Researcher: How does this starting antibody Fv sit on its target, a phage tail assembly chaperone protein (E, or 41 or 14) from the FCB group?

Target: MDYTLIVPVQKVGGEKIETVTVKESYTGRDTKAIGNSGGEGSAMIALVVAATGLSENTVLNMDARDVRKIVGIAKNFLADGEA

Starting design: VH: QVQLVQSGAEVKKPGASVKVSCKAFGYTFTSYRIHWVRQAPGQGLEWVGWISAKWGETNYAQKFQGRVTMTRDTSISTAYMELSRLRSDDTAVYYCARSRIFFGPLSIWGQGTMVTVSS VL: DIQMTQSPSSVSASVGDRVTIACRASESIFKNVNWYQQRPGKAPQLLIYAANKLKSGVPSRFSGSGSGTDFTLTINSLQPEDFATYYCQQDLTLDSTFGGGTKLEIK

The predicted pose of the binder on its target:
Amino acid sequence: MDYTLIVPVQKVGGEKIETVTVKESYTGRDTKAIGNSGGEGSAMIALVVAATGLSENTVLNMDARDVRKIVGIAKNFLADGEA
Amino acid sequence: QVQLVQSGAEVKKPGASVKVSCKAFGYTFTSYRIHWVRQAPGQGLEWVGWISAKWGETNYAQKFQGRVTMTRDTSISTAYMELSRLRSDDTAVYYCARSRIFFGPLSIWGQGTMVTVSS
Amino acid sequence: DIQMTQSPSSVSASVGDRVTIACRASESIFKNVNWYQQRPGKAPQLLIYAANKLKSGVPSRFSGSGSGTDFTLTINSLQPEDFATYYCQQDLTLDSTFGGGTKLEIK
Repeated sequence: MDYTLIVPVQKVGGEKIETVTVKESYTGRDTKAIGNSGGEGSAMIALVVAATGLSENTVLNMDARDVRKIVGIAKNFLADGEA
Repeated sequence: QVQLVQSGAEVKKPGASVKVSCKAFGYTFTSYRIHWVRQAPGQGLEWVGWISAKWGETNYAQKFQGRVTMTRDTSISTAYMELSRLRSDDTAVYYCARSRIFFGPLSIWGQGTMVTVSS
Repeated sequence: DIQMTQSPSSVSASVGDRVTIACRASESIFKNVNWYQQRPGKAPQLLIYAANKLKSGVPSRFSGSGSGTDFTLTINSLQPEDFATYYCQQDLTLDSTFGGGTKLEIK
């Protein structure tokens, strides 16, 4: 799923990112990385890293509104099969 | 079986505080958030806030900021909500409910705790 | 904060009818909508999450749809046990919000 950033972010190496792809399939490795975070904020960053494939540093420089919206999109794919 | 069991009904006077408990059974308590939702008689559902069972981080609805405190004790898988400076319009059933760590649905609900605030 | 506006506030229908309940968000919430059923004197129960996904054990006569700001809950072939109040909830933001509820009365 493609998502257009409210505020473009700059990658290491200078590439400007205006649109990100939020993946729809997640692995046990992704779940482990999210679960090993030291708090709720770190877990959100780990989810955005897993969802977009962007580096942690790039995600840390995103507008907080974009981080929140990407989390909102991605969490619905992780929620499949909630009992 | 997975369930949330809440403490019993409370009757309070205006200006007092109340502390409601919510004990979790049948699942890993620290893997979820506990939300608190209230319902005044004949009214709709009103979200009060949540606590992360793992980290103890909280988030409160603006209306309750400064009057509500949410805590938990992971050794007994129990969450607590304390509401201070009670008013008559705080009379409601208070529910606890569980979600995943990223605002998943409230999949499991406690039975509710009636809190009555009257002179 | 995100406001959720539910309509109608009440509806009266017969067993076997199809009922549609609407929920509108004040800004796009993507698919971050949950639907709950509350029978009189009981705690709410989850029916639908992520706008259109049925919780395990919920009858297939319940369905959800929508994305963005406009969402619906549909009950096909209304049964007597469906007499309840229905709530939508957004869970996009940290401070979640509920719609005002729709009371379904069976004639």

Modeller: Every structure and effect on binding here comes from computation, not experiment. Numbering runs sequentially along each chain. Heavy-chain Phe102 rests between target helices, heavy-chain Arg33 pairs with target Glu40, and the light chain lines target Gly72 to Asn76. Both chains reach the target's acidic tail.

Researcher: Light-chain Phe30, in CDR-L1, lies against target Ile73. Is F30H deleterious to binding?

Modeller: Yes, it is predicted to be deleterious. No reliable pose emerges, but histidine may be too polar for this spot.

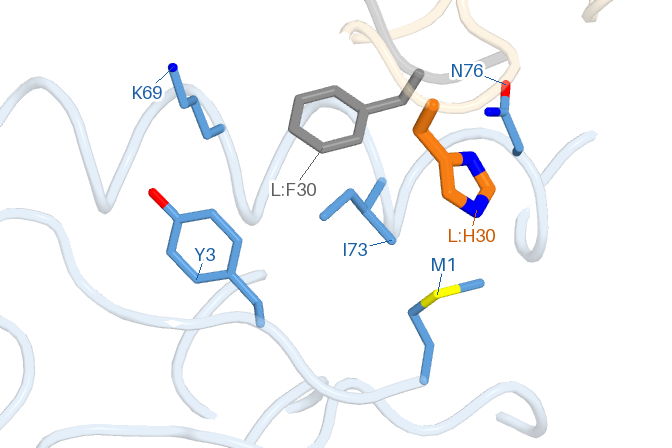
Light-chain F30H (old side chain gray, new orange) is shown with target Met1, Tyr3, Lys69, Ile73 and Asn76 (blue). Throughout, dashed lines are the polar contacts of just the one model drawn; a bond that most other predictions lack is treated as absent in the text.

Researcher: Heavy-chain Arg100, in CDR-H3, forms a salt bridge with target Glu82. Is the R100N mutant worse than the parent sequence?

Modeller: Yes, predicted binding is worse. Its placement is uncertain; a short, neutral side chain may suit the acidic tail less well.

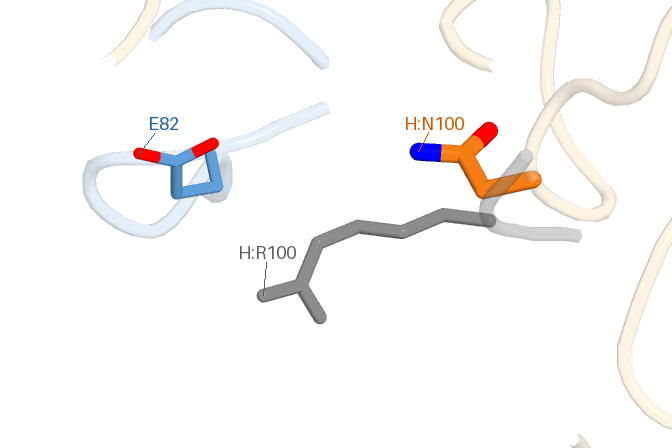
Heavy-chain R100N is shown with target Glu82.

Researcher: Light-chain Lys55, in CDR-L2, contacts target Ala83. Identify the impact of K55H.

Modeller: Computed binding strength is essentially unaffected. Histidine only grazes Ala83, and heavy-chain Arg100 loses its salt bridge, but other residues meet Ala83, perhaps compensating.

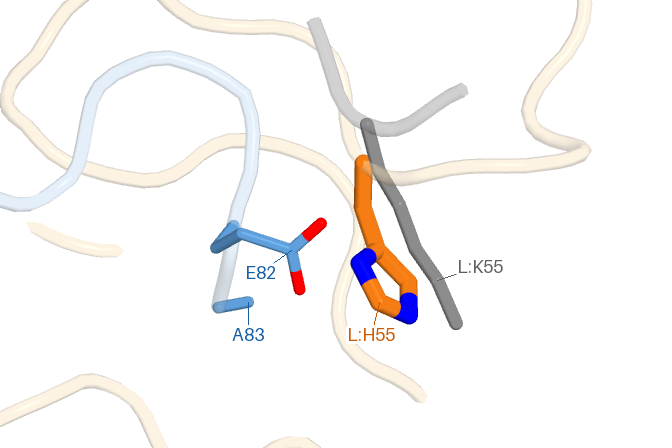
Light-chain K55H is shown with target Glu82 and Ala83.

Researcher: Light-chain Thr93, in CDR-L3, brushes target Arg68. Tell me plainly whether T93V helps or harms.

Modeller: It helps predicted binding and joins the parent sequence. Valine nestles against target Arg68 and Val71, probably because a methyl suits this surface better than a hydroxyl. Heavy-chain Arg100 trades its salt bridge for contact with target Ala83, and heavy-chain Ser107 hydrogen-bonds to target Glu82's backbone.

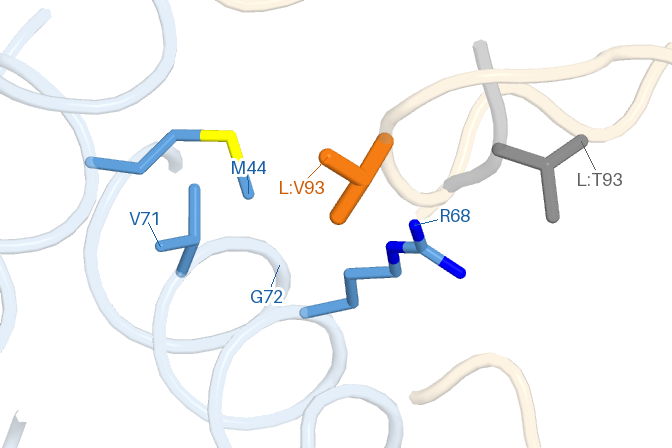
Light-chain T93V is shown with target Met44, Arg68, Val71 and Gly72.

Researcher: Light-chain Asn32, in CDR-L1, hydrogen-bonds to target Lys75, Asn76 and the Gly72 backbone. Is N32R deleterious?

Modeller: Yes, severely, in the prediction. There is no dependable pose, though arginine plausibly crowds the helix and repels Lys75.

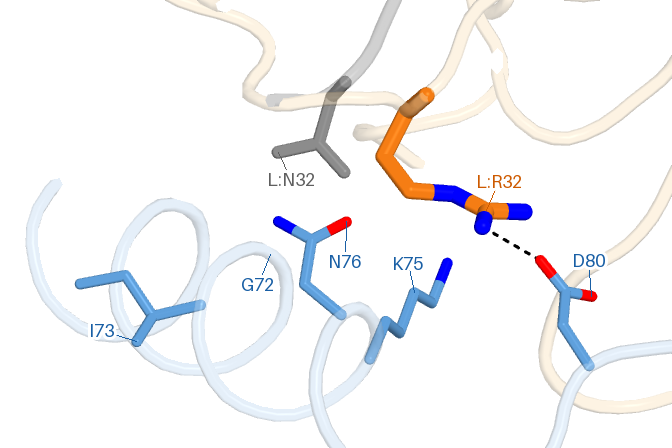
Light-chain N32R is shown with target Gly72, Lys75 and Asn76.

Researcher: Heavy-chain Arg100 now leans on target Ala83. Does R100Q bind worse than the parent sequence?

Modeller: Yes, worse as modelled. Glutamine skims target Asp80 and Glu82, while heavy-chain Ser107 and light-chain Tyr49 lose contacts with Glu82. Arginine may help position the tail.

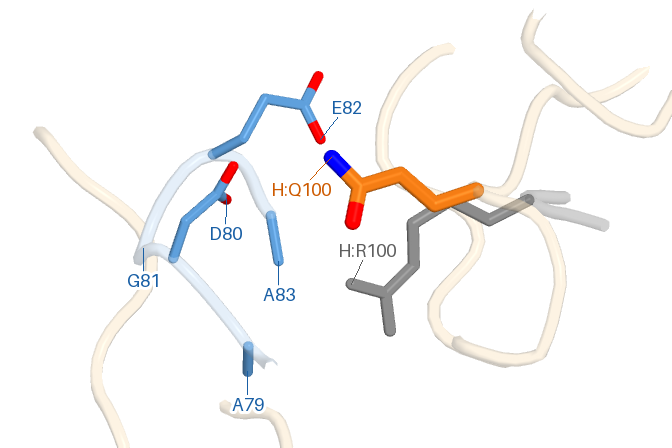
Heavy-chain R100Q is shown with target Ala79 through Ala83.

Researcher: What is the impact of light-chain N32S, shortening the asparagine that bonds to target Gly72, Lys75 and Asn76?

Modeller: Predicted binding strength falls sharply. Serine keeps the bonds to Gly72 and Asn76 but loses the Lys75 bond and the packing against Gly72, and several tail contacts disappear. Asparagine's particular size and amide seem to matter.

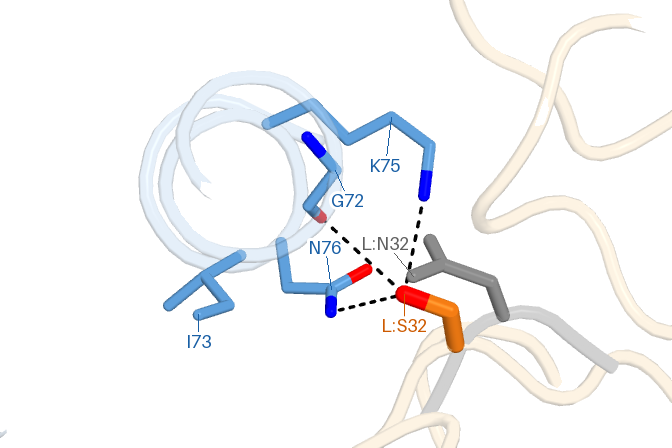
Light-chain N32S is shown with target Gly72, Ile73, Lys75 and Asn76.

Researcher: Does heavy-chain R100H, replacing the arginine against target Ala83, help or harm?

Modeller: It harms computed binding. Histidine finds no lasting contact, and the same Glu82 contacts vanish as with glutamine. All three replacements suggest that arginine's reach and charge count even without a salt bridge.

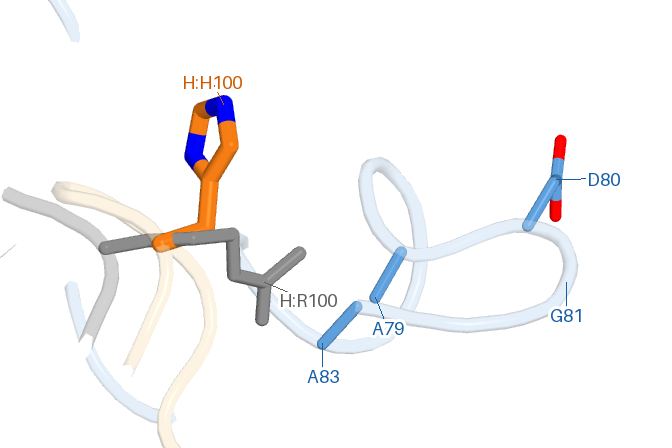
Heavy-chain R100H is shown with target Ala79, Asp80, Gly81 and Ala83.

Researcher: Light-chain Leu94, in CDR-L3, rests on target Arg68. Is L94G deleterious?

Modeller: No, it is predicted to be neutral, and leucine stays. Glycine makes no stable contact, but new backbone hydrogen bonds, from light-chain Ser28 to target Lys69 and light-chain Leu92 to target Lys75, may offset that.

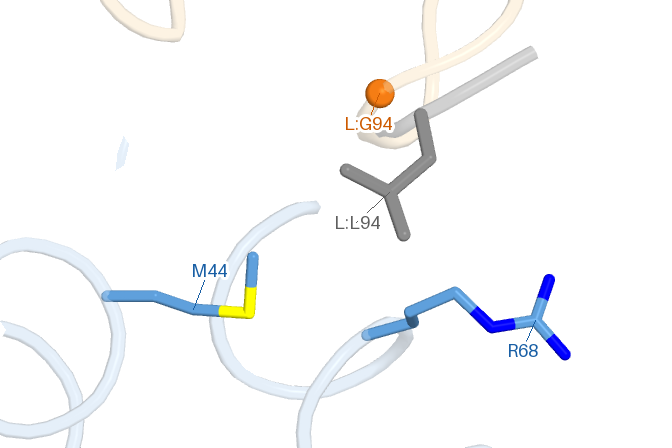
Light-chain L94G is shown with target Met44 and Arg68.

Researcher: Heavy-chain Trp55, in CDR-H2, covers target Gly38, Gly39 and Glu40. Is the W55H mutant worse than the parent sequence?

Modeller: No, their modelled binding is comparable, so tryptophan remains. Histidine still touches Gly39 and hydrogen-bonds to the Gly38 backbone, possibly making up for its smaller ring.

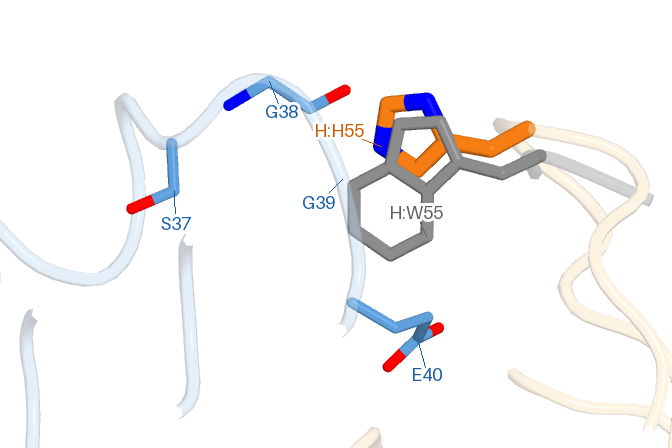
Heavy-chain W55H is shown with target Ser37 through Glu40.

Researcher: Light-chain Phe30 now contacts target Met1, Lys69 and Ile73. Identify the impact of F30V.

Modeller: Expected binding strength drops steeply, and the pose is unresolved. Together with the histidine swap, this suggests the patch needs a large nonpolar ring; hydrophobicity alone seems insufficient.

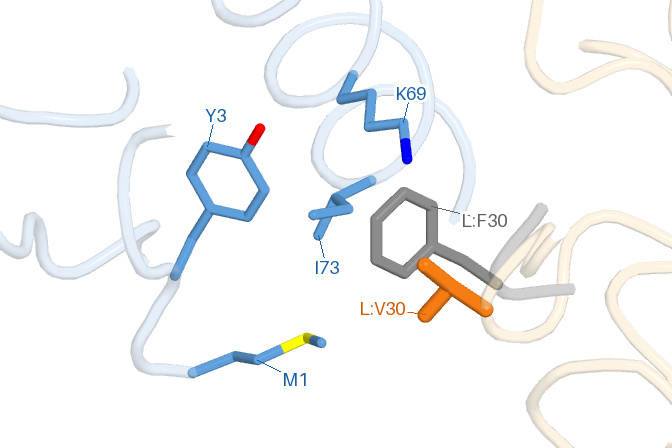
Light-chain F30V is shown with target Met1, Tyr3, Lys69 and Ile73.

Researcher: Heavy-chain Pro105, in CDR-H3, scarcely reaches target Gly81 and Glu82. Plainly, does P105R help or harm?

Modeller: It helps in the prediction and is carried forward. Arginine hydrogen-bonds to target Asn76 and the Gly81 backbone, and heavy-chain Phe102 gains contact with target Leu78. Spanning helix and tail likely outweighs the lost salt bridge between light-chain Asp91 and target Lys75.

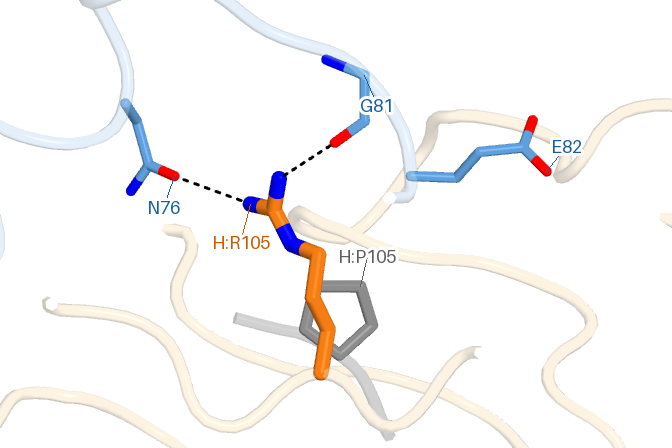
Heavy-chain P105R is shown with target Asn76, Gly81 and Glu82.

Researcher: Light-chain Leu92, in CDR-L3, touches target Lys69 and bonds through its backbone to target Lys75. Is L92G deleterious?

Modeller: No, it is computed to be advantageous and enters the parent sequence. Glycine hardly touches Lys75, but light-chain Asp91 regains its salt bridge there, and light-chain Phe30 shifts from target Lys69 to Asn76. Removing bulk may let the loop settle, although heavy-chain Arg105 loses its Asn76 bond and light-chain Val93 leaves target Arg68.

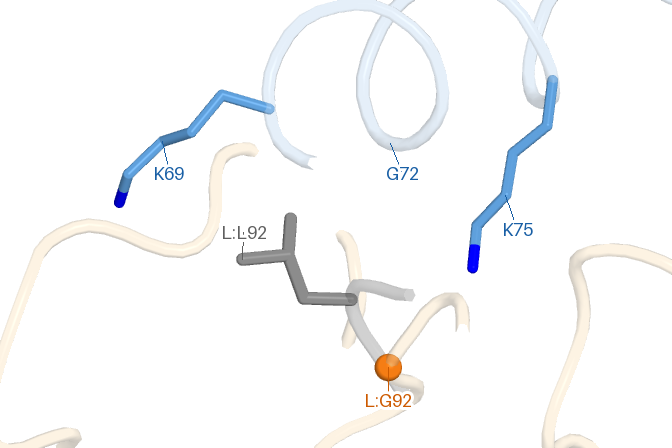
Light-chain L92G is shown with target Lys69, Gly72 and Lys75.

Researcher: Heavy-chain Phe103, in CDR-H3, lies along target Lys75. Is F103Y worse than the parent sequence?

Modeller: No, they are predicted to be comparable, and phenylalanine stays. Tyrosine adds hydrogen bonds to target Asp80 and the Lys75 backbone. The contacts don't explain why that brings no gain.

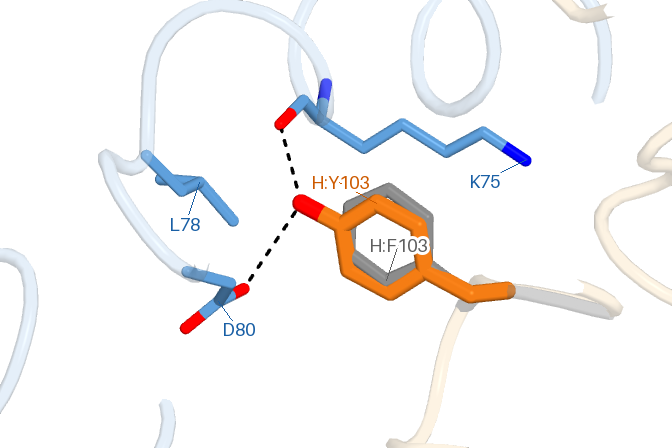
Heavy-chain F103Y is shown with target Lys75, Leu78 and Asp80.

Researcher: Heavy-chain Ile101, also in CDR-H3, sits against target Glu40. What impact does I101L have?

Modeller: Modelled binding strength barely changes, so the swap is dropped. Leucine lightly brushes target Ile34, Glu40 and Ala43, suggesting that exact branching matters little here.

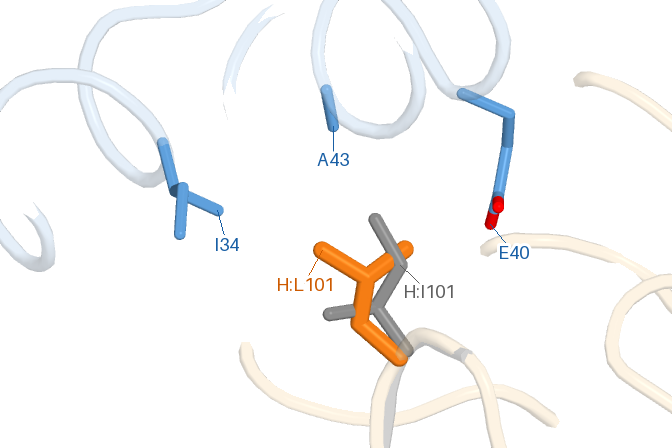
Heavy-chain I101L is shown with target Ile34, Glu40 and Ala43.

Researcher: Light-chain Lys55 now rests against target Glu82. Tell me whether K55S helps or harms.

Modeller: Neither, really, by the prediction; lysine stays. Serine hydrogen-bonds to Glu82, but light-chain Ser56 loses a bond there, as does heavy-chain Ser107 with target Ala83. It looks like an even exchange.

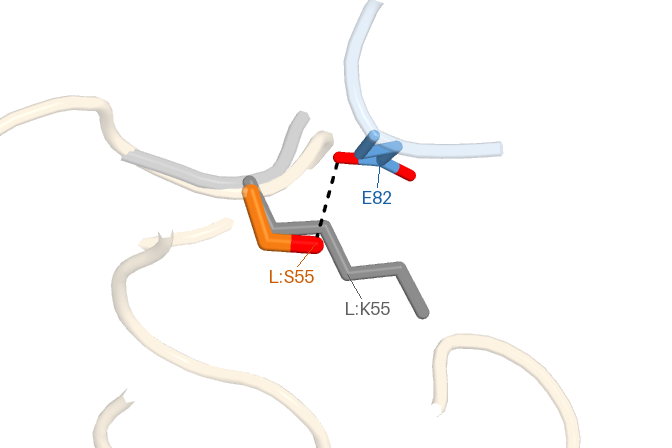
Light-chain K55S is shown with target Glu82.

Researcher: Is heavy-chain W55Y, replacing the tryptophan over target Gly38 to Glu40, deleterious?

Modeller: No, its computed effect is neutral, and it isn't kept. Tyrosine covers Gly38 and Gly39 without Glu40, while light-chain Leu94 picks up target Met44. Different flat rings apparently fit over these glycines.

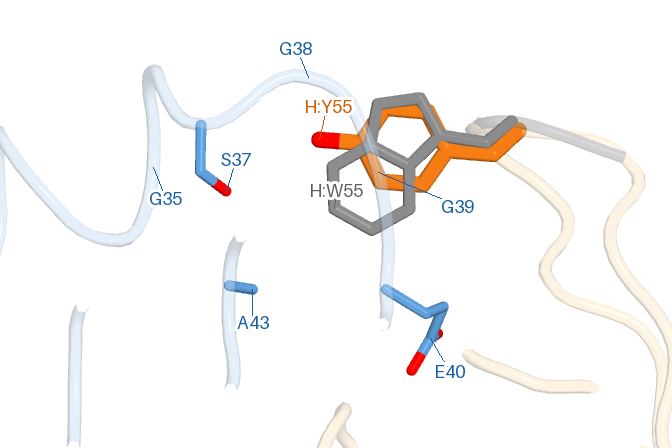
Heavy-chain W55Y is shown with target Gly38, Gly39 and Glu40.

Researcher: Which design is best overall?

Modeller: The one with light-chain L92G/T93V and heavy-chain P105R. It is predicted to bind far better than the start, with a confidently modelled interface.

Final design: VH: QVQLVQSGAEVKKPGASVKVSCKAFGYTFTSYRIHWVRQAPGQGLEWVGWISAKWGETNYAQKFQGRVTMTRDTSISTAYMELSRLRSDDTAVYYCARSRIFFGRLSIWGQGTMVTVSS VL: DIQMTQSPSSVSASVGDRVTIACRASESIFKNVNWYQQRPGKAPQLLIYAANKLKSGVPSRFSGSGSGTDFTLTINSLQPEDFATYYCQQDGVLDSTFGGGTKLEIK

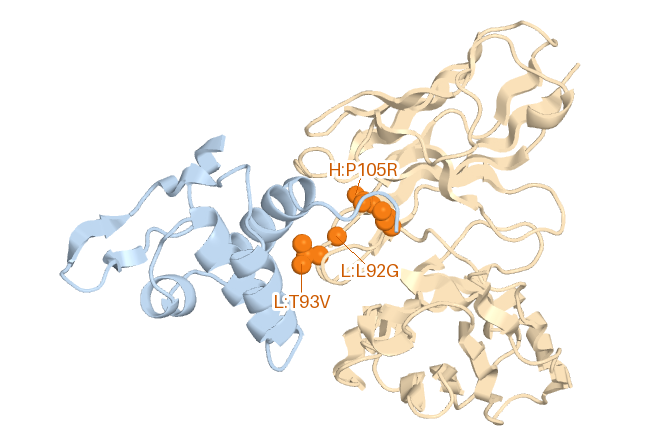
The whole final complex shows the target in pale blue, the binder in pale orange and the changed side chains as orange spheres.

Researcher: What does this target want from a binder?

Modeller: Along the target helix from Arg68 to Asn76, the predictions favor a large nonpolar ring at light-chain position 30, asparagine at 32, glycine at 92 and valine at 93, with light-chain Asp91 paired to target Lys75. At the acidic tail, they favor long, positive arginines at heavy-chain 100 and 105. Heavy-chain Phe102 fills a hydrophobic patch and heavy-chain Arg33 pairs with target Glu40, though no swap tests either.

Heavy-chain 55, 101 and 103 tolerate the similar side chains tried, and light-chain 55 and 94 accept smaller ones. The predictions argue against shrinking light-chain Phe30, lengthening or shortening light-chain Asn32, or putting a shorter, largely uncharged residue at heavy-chain 100. Extra hydrogen bonds alone do not guarantee better predicted binding.